# Editing a minibinder against a putative pre-16S rRNA nuclease

The target is a putative pre-16S rRNA nuclease from Flavobacteriales.

Target sequence: MHSKTMWIGLDPGLRRTGLAESDAQGFMTFPVASLATADLARELTTRYGDGSSLHGVALGDPQRLDGGISHGAAARDVVAKVLAALWPEVTVHLVDERLTSKLAAQGAALLGRSKAVKKDKGQLDAAAASLILENFLMQKR

Starting binder sequence: MSEFEELEEDEELEEILEIMLDILDEIIEDSKNAKRFIKSGDYKEAEKYLAKFFEHVFFLFALIDVVLEMQ

The two are predicted to dock like this:
């Protein structure tokens, strides 16, 4: 049993999942990567092993403001199942994305008008994961 | 369930099924590559493709579980 070193945040998607990390105290968050969701278990194992060094995982929960089903619910569920099978002892916290998802979607729509911006979609995925993690850590304080 | 929510669920299901078919194609290629490297004696490379195979199957089970829950 070793000391915990960070939280991580995930922005779930059926094809791509954004990854972010915190510092050990949870004061700052850093975008890390955009991962192919099919490779998520391998990518997380390579980076974090069995997850025993993690305080927990903040997983985006894209819900509508009226509480209805949103377009991203399947992606959240798929990523949650991967995490449960990979790291049964690691706590996964669902993070309400209603405002954060709206801002990320607005930014993506604006940026999707050029080819150069489309090549940077990985930066947007990682940035969205960082916002999810930041929102989670602010609520914990 | 509203008609709008049913249309969104149908679109999600179609996307998941498309991804499952893509992953099955990758599993076929992983198997072919693992076989090729076993035959050539490059067992480290064969292991890489067997690991990819296993992880793709792992992901398929997460996908099919979600599909079954949507039914």
């Amino acid at each position: 049993m070793h000391s915990k070193t960070m939280w991580i945040g995930l922005d779930p998607g059926l094809r791509r999942t954004g990854l972010a990390e915190s510092d050990a105290q949870g004061f700052m968050t850093f975008p890390v990567a955009s991962l192919a969701t099919a490779d998520l278990a391998r990518e997380l194992t390579t980076r974090y092993g069995d997850g025993s060094s993690l305080h927990g995982v903040a997983l985006g929960d894209p819900q509508r403001l009226d509480g209805g089903i949103s377009h991203g619910a399947a992606a959240r569920d798929v990523v949650a199942k991967v995490l449960a099978a990979l790291w049964p002892e690691v706590t996964v916290h669902l993070v309400d994305e209603r405002l954060t998802s709206k801002l990320a979607a607005q930014g993506a729509a604006l940026l999707g008008r050029s080819k150069a911006v489309k090549k940077d979609k990985g930066q947007l995925d990682a940035a969205a994961a960082s916002l999810i993690l930041e929102n989670f850590l602010m609520q914990k304080r | 369930m509203s008609e709008f929510e049913e249309l969104e669920e149908d679109e999600e299901l179609e996307e998941i099924l498309e991804i499952m078919l893509d992953i099955l194609d990758e599993i076929i290629e992983d198997s072919k590559n693992a076989k090729r490297f076993i035959k050539s004696g490059d067992y480290k490379e064969a292991e890489k493709y067997l690991a990819k195979f296993f992880e793709h199957v792992f992901f398929l089970f997460a996908l099919i579980d979600v599909v079954l829950e949507m039914q």

Every structure and outcome here is a computed prediction, and none comes from an experiment.

## E55K

Q: What does E55K do to the starting design?

A: It is predicted to impair binding severely. E55, on the binder's second helix, forms a salt bridge with target R42. Lysine puts a positive charge beside that arginine, which may explain why the variant cannot be placed reliably. The starting design stays.

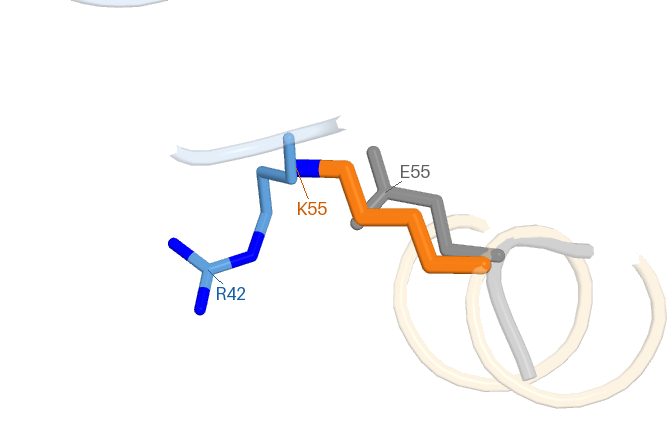
E55K laid onto the earlier pose near target R42, with the old side chain gray, the new one orange and target residues blue. In every panel, a dashed line is a polar contact in that particular model; the text goes by what most predictions agree on, which may be fewer bonds.

## E8S and E15L

Q: How do E8S and E15L fare together?

A: The variant is predicted to bind worse and is dropped. On the binder's first helix, E8 only grazes target I69, S70 and H71, while E15 rests against target L14. Leucine might seem a natural partner for L14, but the new pose is uncertain, and neither edit can be singled out.

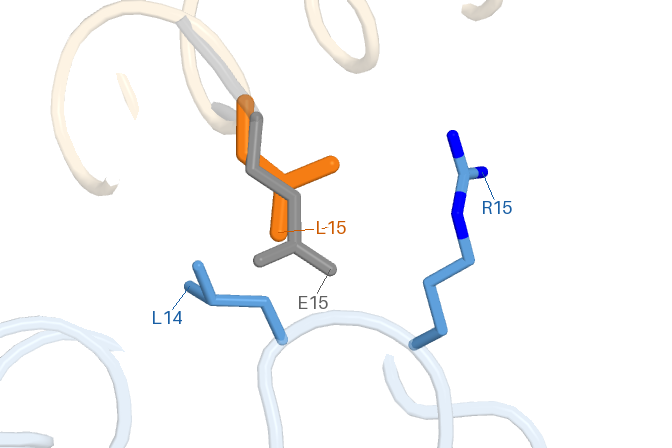
E15L with target L14 and R15.

## L63F

Q: What happens with L63F?

A: It is predicted to be very damaging and is not kept. Binder L63, on the second helix, lies against target V78. Phenylalanine is also hydrophobic, yet no dependable pose emerges, suggesting that the ring is too bulky here.

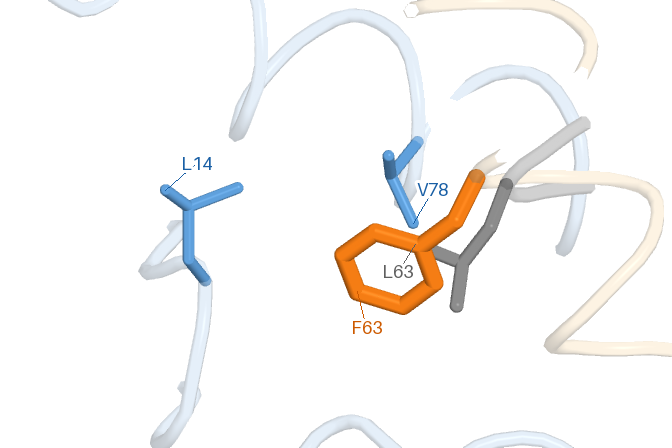
L63F with target L14 and V78.

## E11N and V66Y

Q: What is the effect of E11N with V66Y?

A: The pair is inferior by the score and is set aside. Binder E11 has no lasting contact, whereas V66 nestles against A74, D77, V78 and K81 on a target helix. Crowding by tyrosine is the likelier cause, although the uncertain pose cannot confirm it.

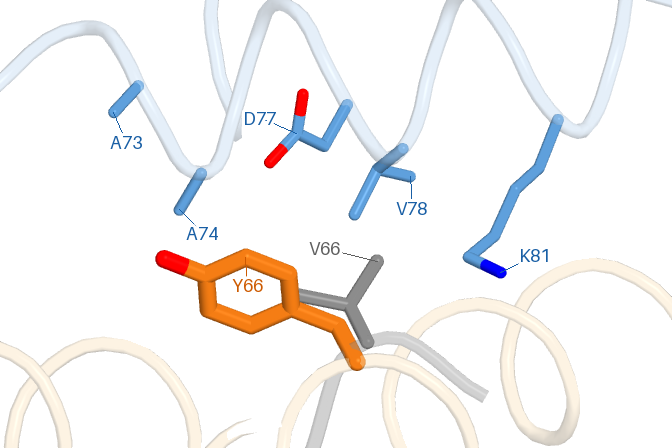
V66Y with target A74, D77, V78 and K81.

## F54R

Q: How does the design respond to F54R?

A: The edit is predicted to improve binding, making this the best design so far. Neither phenylalanine nor arginine at this second-helix position touches the target consistently, so the contacts do not explain the gain.

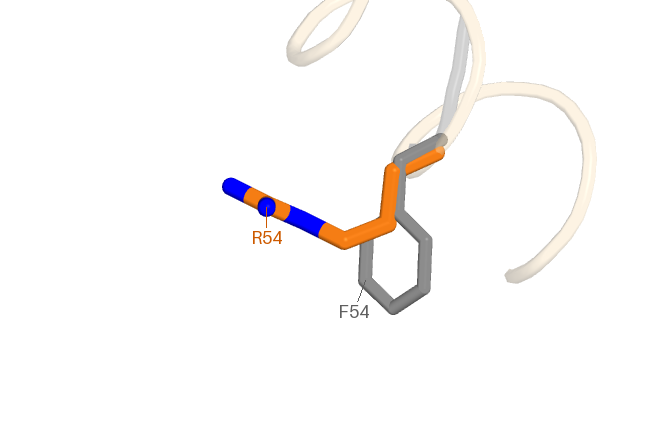
F54R, with no target residue close enough to be drawn.

## F58Y and L63F

Q: What comes of adding F58Y and L63F to the F54R design?

A: The variant is predicted to bind much worse and is dropped. Binder F58 sits in a hydrophobic patch of target A41, V82, A85 and L86, and L63 meets target V78. The new pose is unreliable. Since L63F alone was already a large setback, this says little about tyrosine at 58.

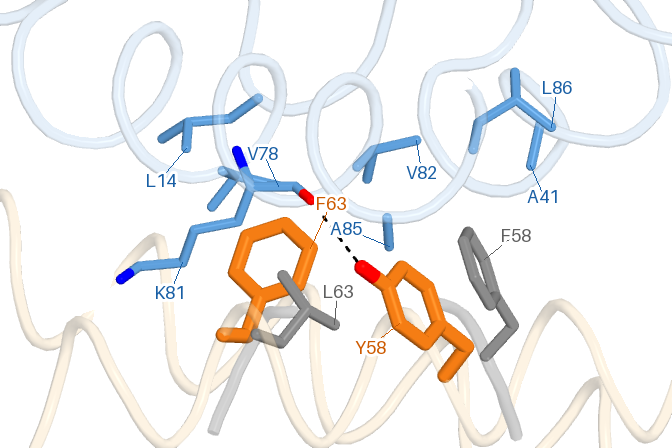
F58Y and L63F with target A41, V78, V82, A85 and L86.

## E8Q and E69Q

Q: What follows from E8Q and E69Q?

A: They are predicted to impair binding greatly, and neither is kept. In the best design so far, binder E8 hydrogen-bonds to target H71, and binder E69 forms a salt bridge with target K81. The neutral glutamines only brush the target, and binder E5 loses touch with target I69. A new contact between binder V66 and target A74 does not compensate. Either lost polar interaction could be responsible.

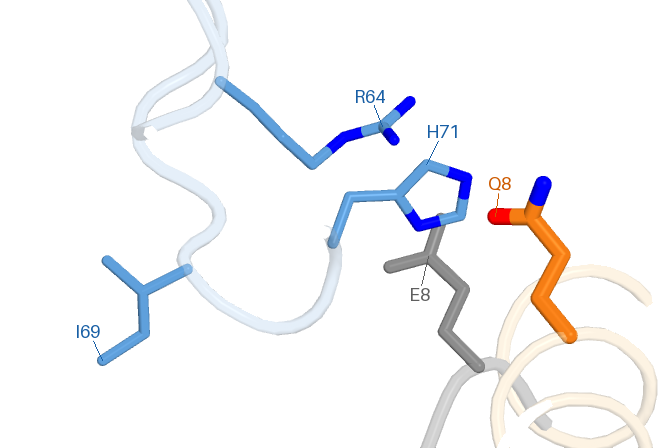
E8Q with target R64, I69 and H71.

## D22Y

Q: How does D22Y compare with the best design so far?

A: It is predicted to bind worse and is discarded. D22, on the binder's first helix, forms a salt bridge with target R15, while tyrosine finds no regular partner. Losing that pairing may outweigh a new hydrogen bond from binder E55 to the backbone of target R42.

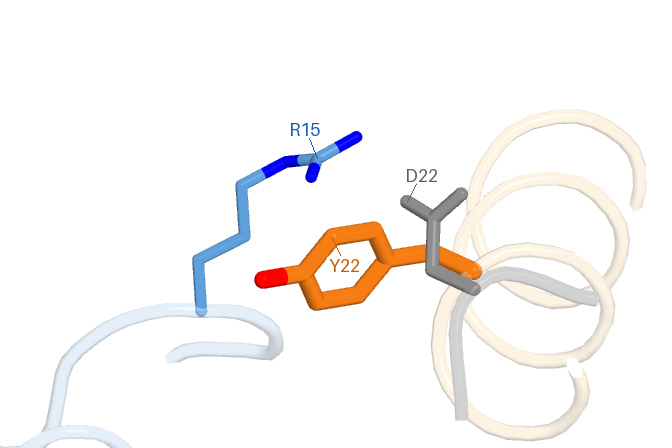
D22Y with target R15.

## F58W and F59E

Q: Where do F58W and F59E leave the design?

A: The variant is far inferior by the score and is dropped. Binder F58 covers target A41, V82, A85 and L86, and F59 covers target T37, A38, V78 and V82. Tryptophan adds bulk, and glutamate brings charge to a largely nonpolar surface. Either could explain the lack of a credible pose.

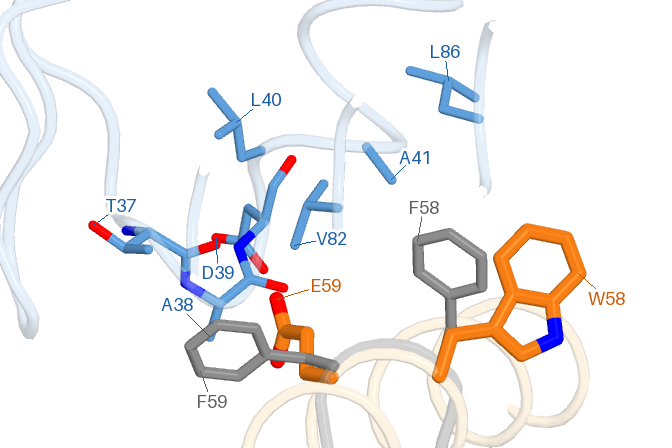
F58W and F59E laid onto the earlier pose, with target T37, A38, A41, V82 and L86.

## E5K and E12R

Q: What do the charge reversals E5K and E12R do?

A: They are predicted to be highly damaging and are left behind. Binder E5 touches target I69, a contact that lysine loses. Binder E12 hydrogen-bonds to the backbone of target A74, while arginine lies against H71 and A74 without that bond. These losses, or the extra positive charge on the first helix, may be the cause.

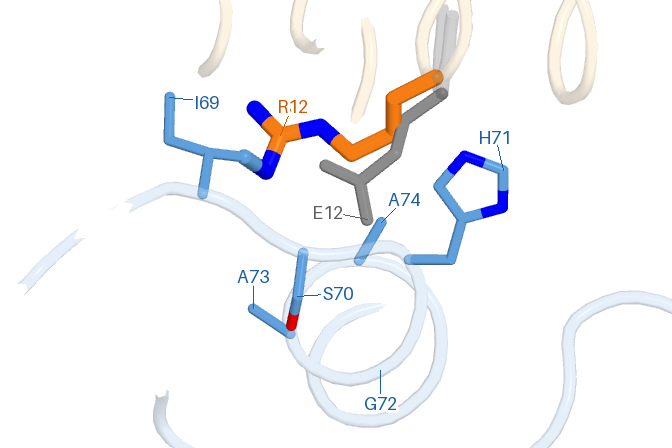
E12R with target I69, S70, H71 and A74.

## F4R

Q: What difference does F4R make?

A: It is predicted to be tolerated, without gain, and is not adopted. Binder F4 has no persistent contact. Arginine comes near the similarly charged target R64, and binder E8 loses its hydrogen bond to target H71, both at little apparent cost.

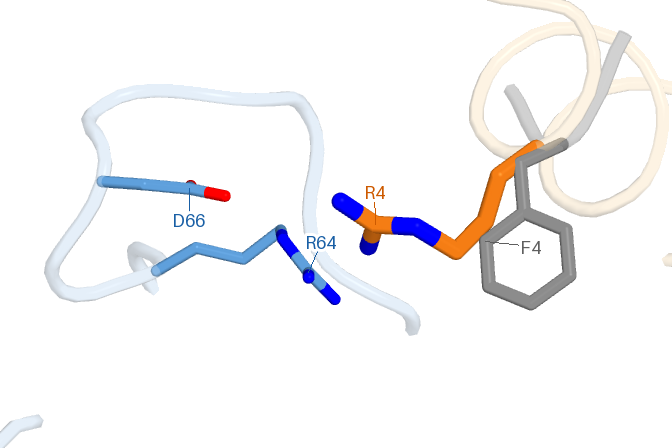
F4R with target R64 and D66.

## E8R and I19F

Q: How do E8R and I19F affect the design?

A: Predicted binding is essentially unchanged, so the best design so far stands. Like glutamate, binder R8 touches and hydrogen-bonds to target H71. Like isoleucine, binder F19 leans on target L14 and R15. The preserved contacts suggest some freedom at both positions.

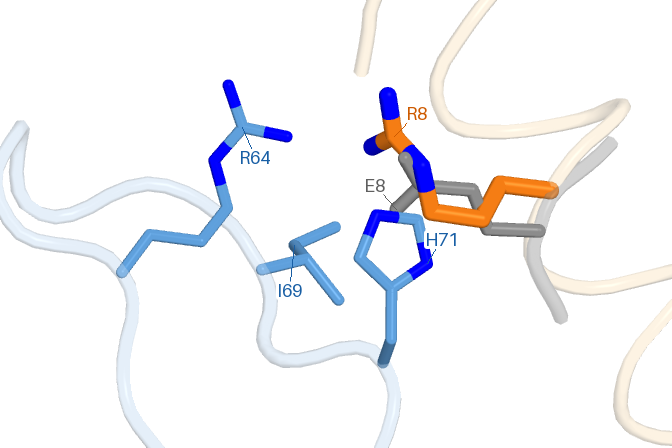
E8R with target R64, I69 and H71.

## F59A and A62K

Q: What is the result of F59A with A62K?

A: The variant is predicted to bind far worse and is dropped. Alanine removes the binder ring that covers target T37, A38, V78 and V82. Lysine puts a long, positive side chain where binder A62 just reaches target V78, K81 and V82. A cavity, crowding or repulsion from K81 could each account for the unresolved pose.

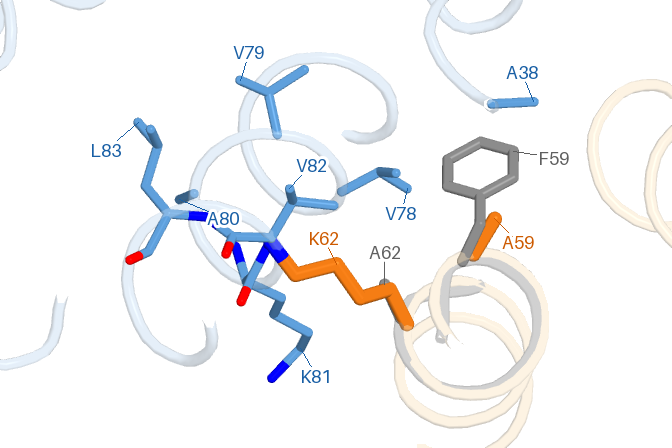
F59A and A62K laid onto the earlier pose, with target A38, V78, K81 and V82.

## E12S and I16S

Q: What happens with E12S and I16S?

A: The pair is predicted to impair binding and is not kept. Binder E12 bonds to the backbone of target A74 and I16 rests on target L14, but the short serines hardly reach either. Binder E5, E8 and F58 also lose contacts, and E5 nears the similarly charged target D66. Although binder V66 gains target A74, the overall fit appears looser.

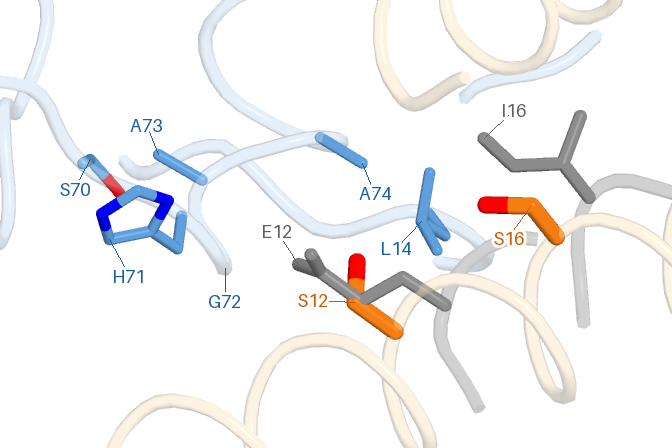
E12S and I16S with target L14, H71 and A74.

## M20E and E55S

Q: How does the combination of M20E and E55S fare?

A: It is predicted to bind much better and becomes the best design so far. Binder position 20 has no stable contact before or after. E55 lies against target R42 in the preceding design, and serine keeps that contact while hydrogen-bonding to the backbone of target A38, A41 and R42. Binder A51 and K52 now reach target R42, and H56 reaches target A38.

The small hydroxyl side chain plausibly lets the helix settle closer, though a contribution from M20E cannot be excluded. The gain comes even though binder E12 loses its bond to target A74, D22 its salt bridge to R15, and F58 its contact with V82.

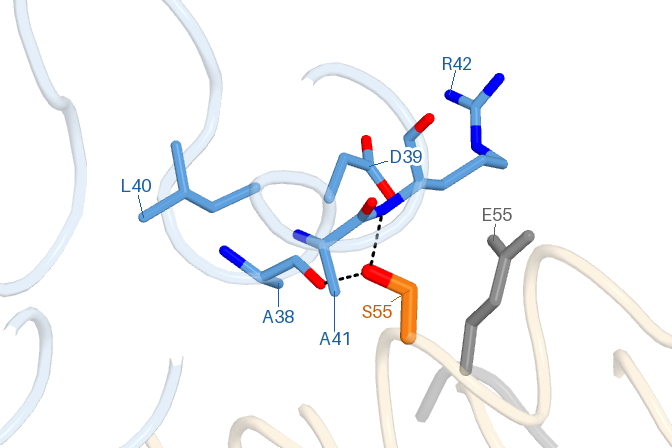
E55S with target A38, A41 and R42.

## K52V and V66I

Q: What do K52V and V66I do to the design carrying F54R, M20E and E55S?

A: They are predicted to be severely damaging and are discarded. Binder K52 lies along target R42, and V66 fits against target A74, D77, V78 and K81. As with V66Y, the pose becomes uncertain, hinting at limited room at 66, but both enlargements come with another edit.

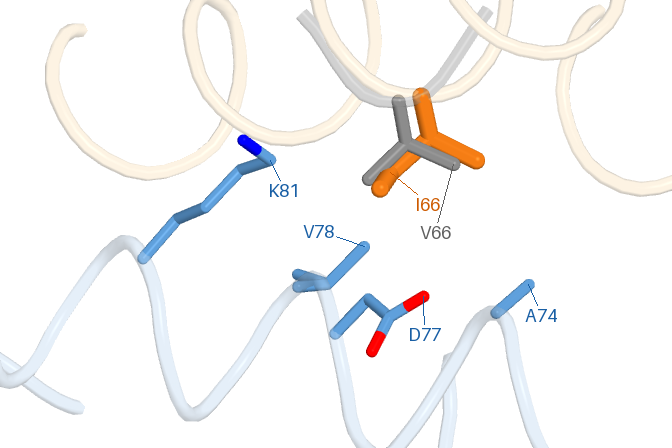
V66I with target A74, D77, V78 and K81.

## E18L

Q: What effect does E18L have?

A: It is about level by the score and is not carried forward. E18, on the binder's first helix, forms a salt bridge with target R15, and leucine makes no sustained contact. That bridge seems to contribute little.

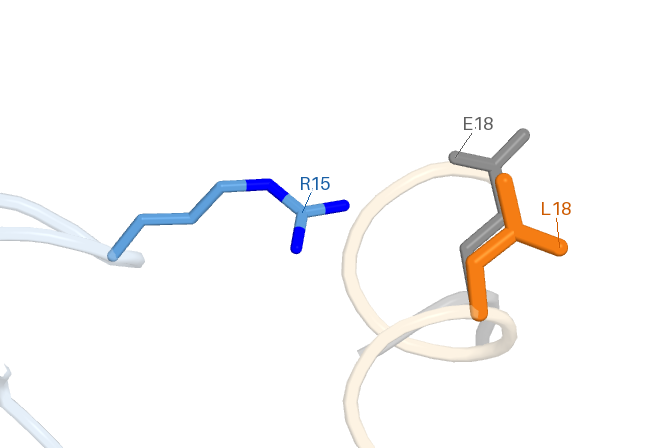
E18L with target R15.

## E12I and K52D

Q: What comes of E12I with K52D?

A: The pair is predicted to be advantageous and gives the new best design. Binder position 12 trades contact with target A74 for a fit against the target loop at I69, S70 and H71. Binder D52 forms a salt bridge with target R42, replacing a like-charged lysine, though it sits near the negative target D39. Binder E8 also gains a salt bridge to target R64, and E15 a hydrogen bond to target H71. Either edit, or both, may supply the benefit.

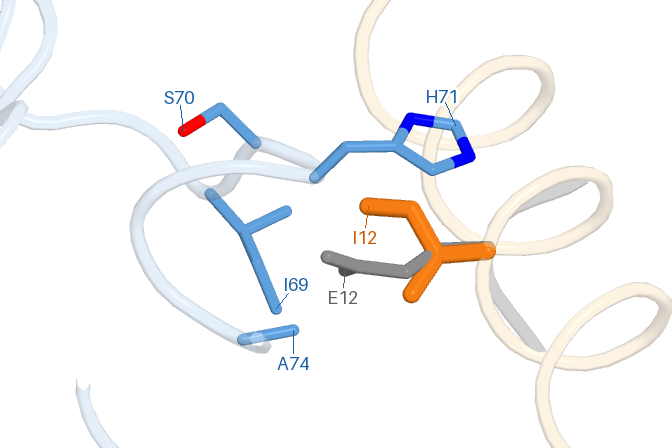
E12I with target I69, S70, H71 and A74.

## The design with E12I, M20E, K52D, F54R and E55S

This is the best design overall. It is predicted to bind far better than the start, and its interface is modelled with confidence.

Final binder sequence: MSEFEELEEDEILEEILEIELDILDEIIEDSKNAKRFIKSGDYKEAEKYLADFRSHVFFLFALIDVVLEMQ

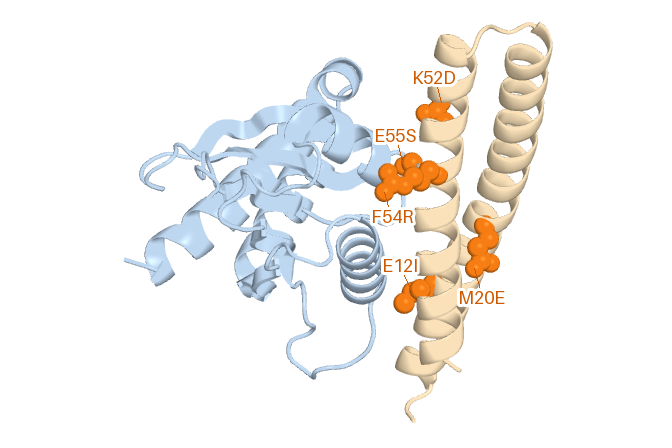
The final complex, with the target pale blue, the binder pale orange and the side chains that differ from the start as orange spheres.

## What this target wants from a binder

The predictions favor a hydrophobic center on the binder's second helix. F58 meets target A85 and L86, F59 covers T37, A38 and V78, and A62, L63 and V66 gather around V78. Keep these sizes and avoid phenylalanine at 63. Bulk at 58 or 66, charge at 59 or 62, and alanine at 59 also look risky, although they appear only in paired edits.

Around target R42, the predictions favor a small hydrogen-bonding residue at binder 55 and an acidic one at 52, each adopted alongside another edit. Avoid lysine at 55. At the other end of that helix, keep binder E69 opposite target K81.

On the binder's first helix, they favor isoleucine at 12 against the target's I69–H71 loop, hydrophobic residues at 16 and 19 against L14, and a side chain at 8 that can bond to H71 or R64. Acidic binder residues suit target R15, though E18 appears dispensable, and D22 is preferred to tyrosine even though its salt bridge is absent from the final design. Binder R54 is also favored, for reasons the contacts do not reveal.